User: The target is a TIR domain-containing protein from Phytophthora.

Target sequence: MECTAATGAHVDERKASLPAINTAVHTLCYSPSAPLKVFLSYGHDRFQALAFHLKAALQQRGHVVWLDTERLSAGLDWEEGIAGGLAWVRDAQQDGRVLLVMTPHALRRPDGYCLNEIARAAALRLGIFPVLVAESAPPPSIAMLPFFDMRDCVPSVSEQQTHAADSPEWRNLMKNCLDTPEFLEKSTRLYTILELVS

Starting minibinder: SLKEEIERIDRIEDPEELFRRLYELFSREGVEVTEEDLEALKELARKHKREGNTAKNFVFAQIYIKALNVKDEQRKR

Here is the predicted structure of the unmutated complex.
Amino acid sequence: MECTAATGAHVDERKASLPAINTAVHTLCYSPSAPLKVFLSYGHDRFQALAFHLKAALQQRGHVVWLDTERLSAGLDWEEGIAGGLAWVRDAQQDGRVLLVMTPHALRRPDGYCLNEIARAAALRLGIFPVLVAESAPPPSIAMLPFFDMRDCVPSVSEQQTHAADSPEWRNLMKNCLDTPEFLEKSTRLYTILELVS
Amino acid sequence: SLKEEIERIDRIEDPEELFRRLYELFSREGVEVTEEDLEALKELARKHKREGNTAKNFVFAQIYIKALNVKDEQRKR
């Protein structure tokens, strides 16, 4: 395994797909911007497919993405992985991003999946870019930050209430949503915003 | 115009005060955001990136999201 912290298992996320390098180089020639280093934080919930879509799309655009579900190789504490990922973003300065997928499971107190890493990212003064996917309230440390609203291009509140998060019906609905023109247009605006600061 | 106000507020050196002032500007009742205003925000974000001012670069990118939200709310009315 290449490029994990100690063992090399993490490399594929940092190497940003060598087969996609020709596409990324071609894109960079037409849109000259430095690759971003993105820490992608999400609630480990029914919106996992969306988070993976964002990661893949950013990688195809030539960026390097750390996704917090991939935080542990065997034998590492996930807190150490998160600390390393946030330091990695900090060291990238203006090319670093923390992308937060806002959902109740990510942000609910006291046990939301993203609360500790958000608090740390805010303390480090990192560039945090909240994306509102399902109605949720940010913690006080980032409450002033504007969010990018994607609620109108994911399954509606009614659809979320109708289907269990672990159901095949929900998985199919979420998968189909990620292919709609509405989602693709909105997510492309998000990528363009993240790239603006580079 | 908002563009002129944005450019004037950019003279603030403190990123926290800069953010606060821009946030207030786009929070005013009845504010109308144009594509020209959005382009001014983007250009200022690019300027601060070129100059290595990471903190102000982030402020303008974050305020750009605020401005987009305000403009989107205008269209829904």

All structures and effects here are computed by a prediction model, not measured.

What happens when the binder gets A61P, I65L and D72A?

Expert: The predicted effect is strongly negative. On the binder's fourth helix, Ala61 and Ile65 originally meet a hydrophobic target patch around Phe129, and Asp72 forms a salt bridge with the target's Arg189. The mutant has no reliable modelled pose. Proline may disrupt the helix, but the three mutations can't be judged separately.

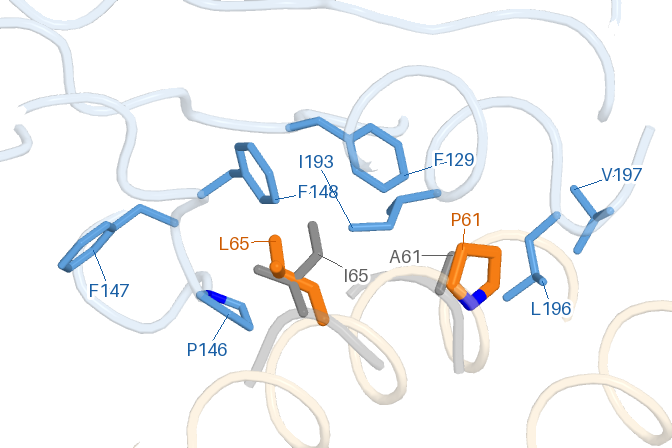
I65L and A61P near the target's Phe129, Phe148 and Ile193, with old side chains gray, new ones orange and target residues blue. Here and below, any dashes link polar atoms that lie close in one sampled model; the text counts only contacts that most of the models share.

User: What about D72E alone?

Expert: The prediction is essentially unchanged, so the starting design stays. The longer glutamate loses the salt bridge to the target's Arg189, while binder Val59 gains contact with target Leu124. That bridge appears dispensable.

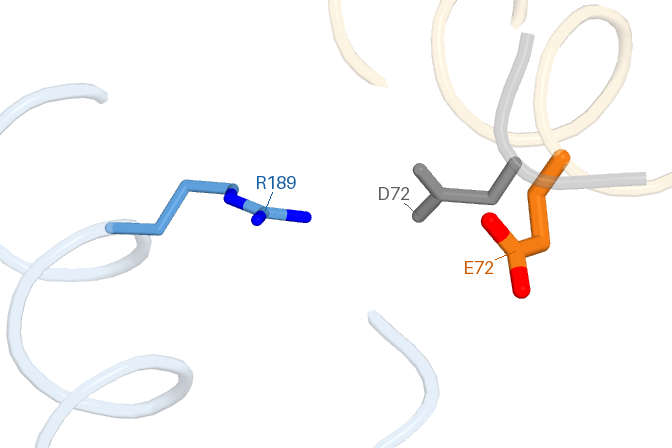
D72E beside the target's Arg189.

User: And K49N, in the third helix?

Expert: It comes out level and is not kept. Like lysine, asparagine hydrogen-bonds to the backbone of the target's Ser198, and it also touches Val197. A neutral polar side chain seems able to do that job.

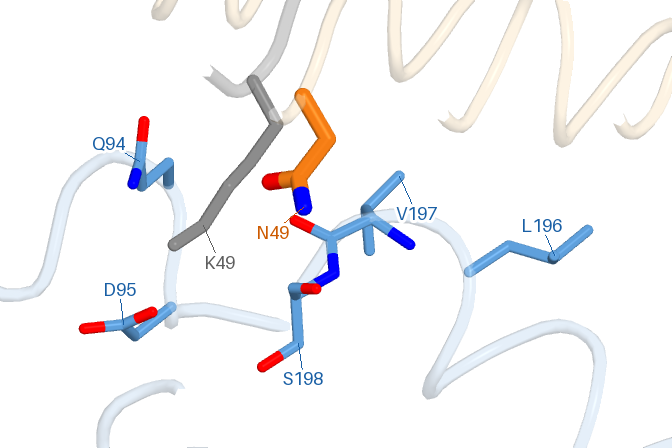
K49N with the target's Val197 and Ser198.

User: What does T34V do?

Expert: It is predicted to boost binding, making this the best design so far. Neither side chain at this binder loop position has a lasting target contact. Elsewhere, binder Thr54 gains contact with the target's Gln93 and a hydrogen bond to the Gln94 backbone, so the benefit may be indirect.

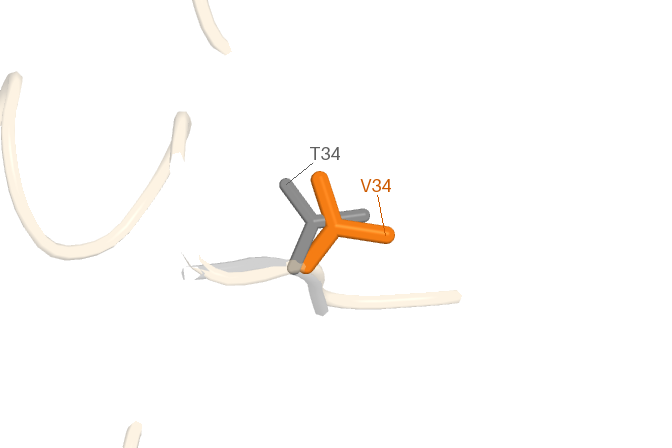
T34V, with no target residue near enough to draw.

User: How does K49R fare on top of that?

Expert: This mutant comes out ahead in the prediction, and Arg49 is carried forward. It gives up lysine's hydrogen bond to the target's Ser198, still touches Gln94 and Val197, and forms a salt bridge with Asp95. Arginine's long, broad, charged end may reach that acidic loop residue more readily.

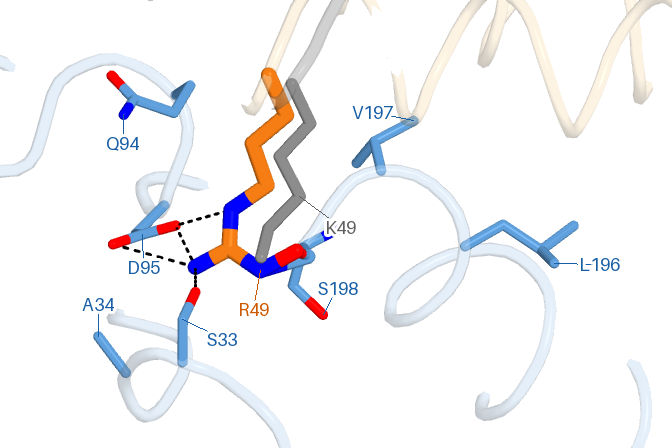
K49R with the target's Gln94, Asp95 and Ser198.

User: What about E43A?

Expert: The predicted effect is negative, so Glu43 stays. Neither residue at this third-helix position holds on to the target. Binder Leu68 loses the target's Ile193 while binder Ala61 gains Leu196, but these shifts offer no clear explanation.

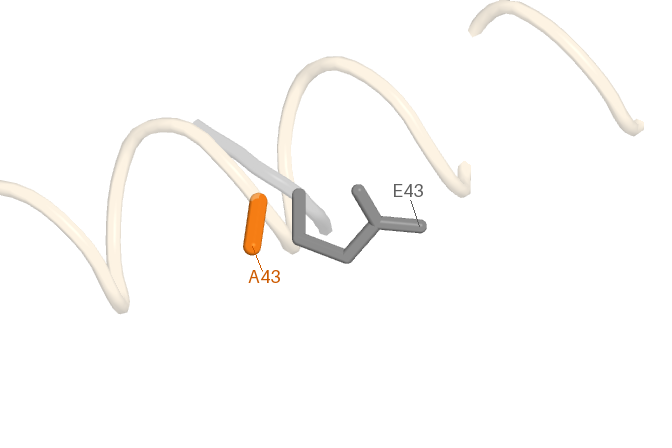
E43A, with no target residue close enough to show.

User: And F58N?

Expert: Predicted binding hardly moves, and the mutation is not adopted. In the binder's fourth helix, Phe58 lies against the target's Leu126 and Gly127, whereas asparagine reaches only Gly127. The ring seems unnecessary here.

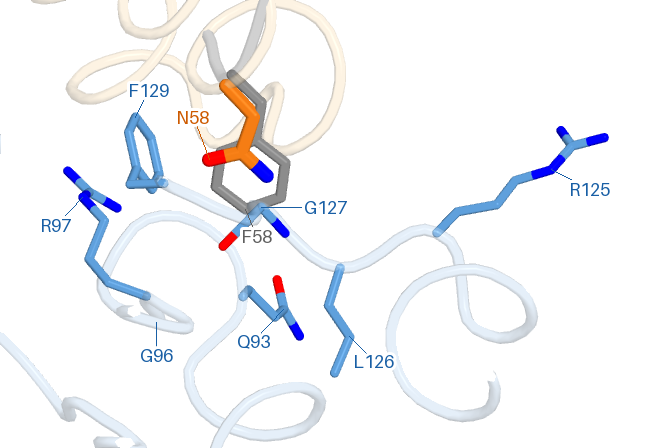
F58N beside the target's Leu126 and Gly127.

User: What do F19I, K42R and Y64F do together?

Expert: They are predicted to diminish binding sharply and are dropped. Phe19, in the binder's second helix, rests on the target's Met144, Leu145 and Pro146, and the smaller isoleucine loses that patch. Arg42 keeps the contact with target Leu196, and Phe64 keeps target Ile193 and Leu196. The salt bridge from binder Glu16 to target Arg125 also goes. F19I is the likeliest cause, though it isn't tested alone.

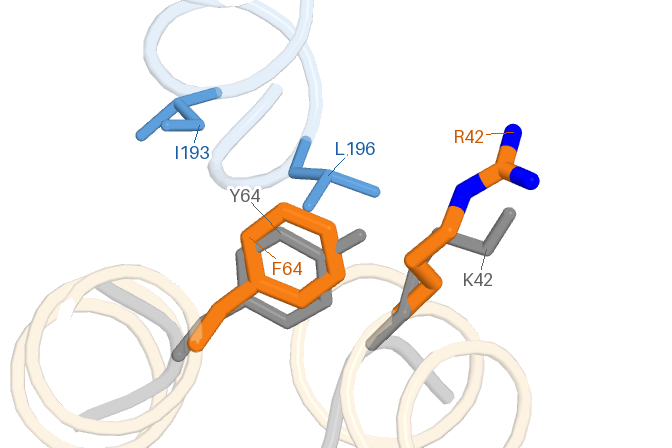
Y64F and K42R near the target's Ile193 and Leu196.

User: How about R46K, F58T and A61D?

Expert: That mutant falls far behind the best design so far in the prediction. Lys46 loses arginine's faint contact with the target's Leu196, and Thr58 only grazes target Gly127. Asp61 puts a charge against the target's hydrophobic Phe129 and Val197. Since position 58 tolerates asparagine, burying this charge is the more plausible problem, but that is an inference.

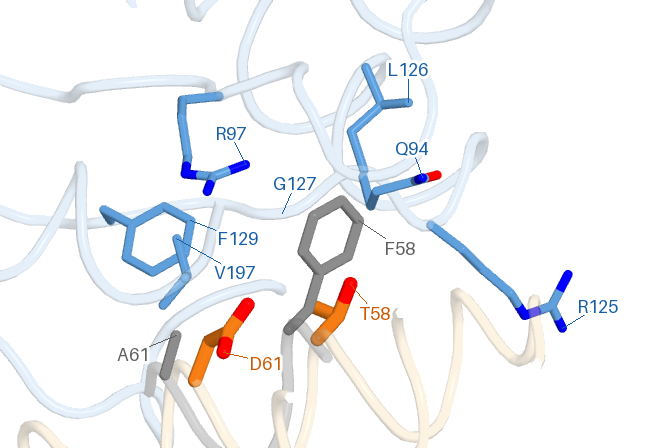
F58T and A61D with the target's Gly127, Phe129 and Val197.

User: And N57S, Y64A and K71Y?

Expert: The predicted effect is positive, and all three join the best design so far. Along the fourth helix, Ser57 gives up asparagine's hydrogen bond to the target's Gln94 backbone and just brushes Leu196. Ala64 loses most of tyrosine's contact with target Ile193 and Leu196, and position 71 has no steady partner before or after.

Meanwhile, binder Glu39 gains a hydrogen bond to the target's Ser198, and binder Lys42 gains one to the Val197 backbone. Smaller side chains may let the target's C-terminal end settle against the third helix, though no single mutation can take the credit.

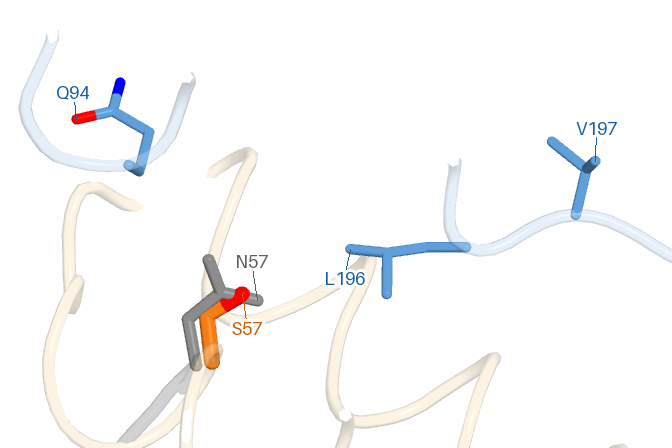
N57S with the target's Gln94, Leu196 and Val197.

User: What does K66M do?

Expert: It is predicted to diminish binding greatly, so Lys66 stays. Both side chains touch the target's Pro146 from the fourth helix. However, binder Phe19 loses target Met144 and Leu145, and binder Glu39 loses its hydrogen bond to target Ser198. Lysine may help position the neighbouring contacts, but the local contact doesn't explain the drop.

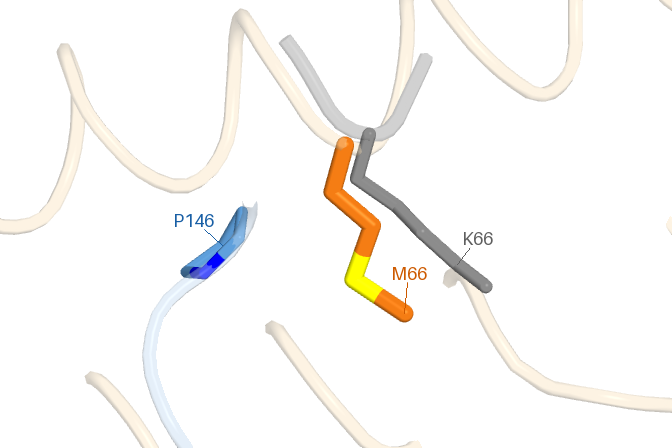
K66M beside the target's Pro146.

User: What about F19W, Y23K and F58L?

Expert: The mutant comes out far behind in the prediction and is set aside. The bulkier Trp19 retains only Pro146 of the target patch that phenylalanine covers. Lys23 loses tyrosine's light touch on that proline, and Leu58 trades target Leu126 for Phe129. The binder's hydrogen bonds from Glu39 and Lys42 also disappear. As with isoleucine, a poorer fit at position 19 could contribute.

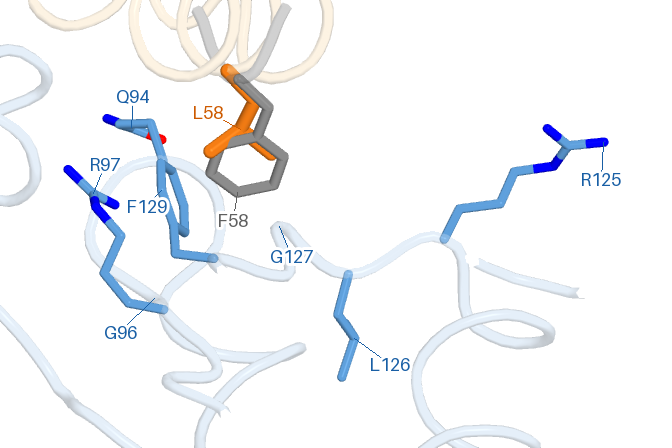
F58L with the target's Leu126, Gly127 and Phe129.

User: And N69Q?

Expert: Here the predicted effect is negative, and Asn69 stays. Glutamine keeps the hydrogen bond from the fourth helix to the target's Phe147 backbone. But binder Lys42 loses side-on contact with target Val197, and binder Asp72 loses its salt bridge, which by now is with target Lys186. The extra length may nudge the binder out of position.

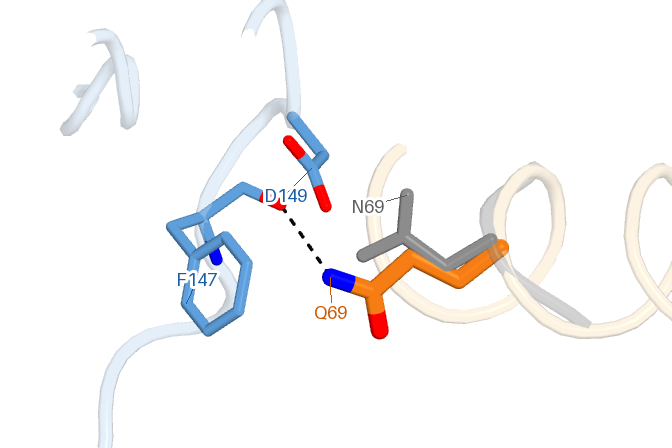
N69Q near the target's Phe147 and Asp149.

User: How do K42F, L68M and D72Y fare?

Expert: Predicted binding is greatly diminished, and none is kept. Phe42 touches the target's Ile193, Leu196 and Ser198, but its ring cannot make lysine's hydrogen bond to the Val197 backbone. Met68 exchanges target Phe148 for Ile193, and Tyr72 leans on target Arg189 instead of pairing with Lys186. The lost polar contacts may matter, though their effects are not separated.

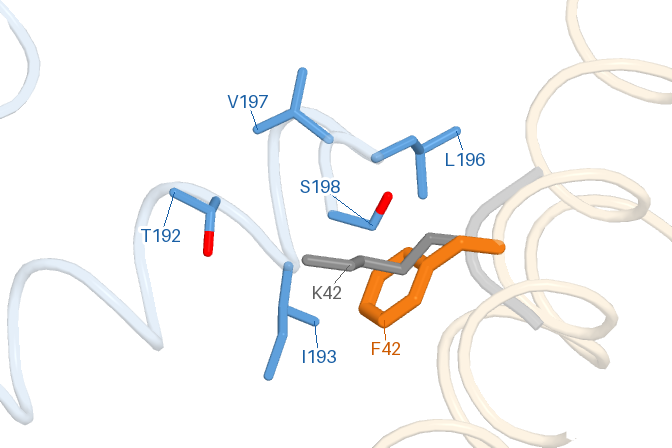
K42F with the target's Ile193, Leu196, Val197 and Ser198.

User: What about E39S, R46P and R49K?

Expert: The predicted effect is strongly negative, so the best design so far stands. All three sit in the binder's third helix. The shorter Ser39 loses the target's Ser198. Pro46 loses arginine's hydrogen bond to the target's Leu196 backbone and may distort the helix. Lys49 keeps the salt bridge with target Asp95 but loses a hydrogen bond to the Ala34 backbone. That bridge alone doesn't make up for the combined changes.

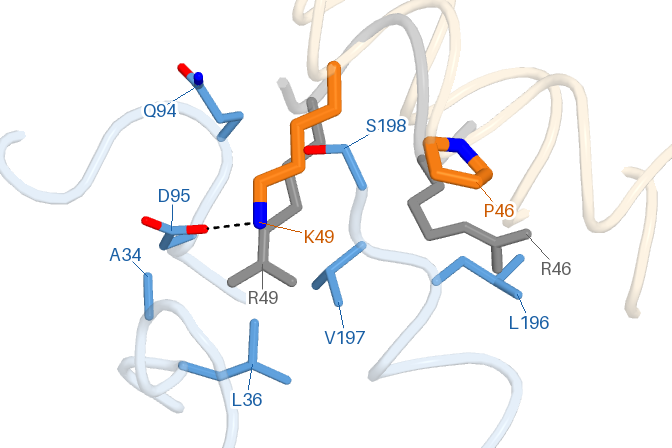
R49K and R46P with the target's Ala34, Asp95 and Leu196.

User: Which design is best overall?

Expert: The one with T34V, K49R, N57S, Y64A and K71Y. It comes out far ahead of the start in the prediction, with a confidently modelled interface.

Final sequence: SLKEEIERIDRIEDPEELFRRLYELFSREGVEVVEEDLEALKELARKHRREGNTAKSFVFAQIAIKALNVYDEQRKR

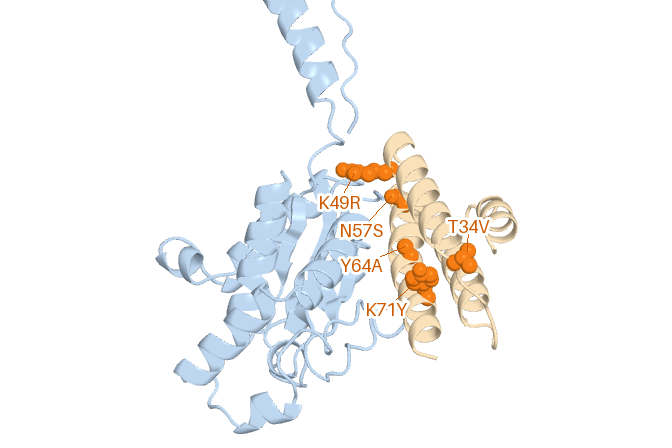
The final complex, with the target pale blue, the binder pale orange and side chains that differ from the start as orange spheres.

User: What does this target want from a binder?

Expert: The predictions favor a hydrophobic centre. Binder Ala61 and Ile65 meet the target's surface around Phe129, and binder Phe19 covers Met144 to Pro146. Beside them, binder Gln62 and Asn69 hydrogen-bond to the target's backbone, with asparagine preferred to glutamine at 69 and lysine to methionine at 66.

Around the target's C-terminal end, the favored design uses long, charged side chains: Glu39, Lys42 and Arg46 for hydrogen bonds, and Arg49 for target Asp95. It also has valine at loop position 34, and small residues at 57 and 64 that arrive together with Tyr71. Positions 58 and 72 each tolerate a substitution.

The predictions argue against alanine at 43. More tentatively, because the evidence comes from combined mutations, they disfavor prolines in the contacting helices, a charge at 61, a ring at 42 and replacing Phe19.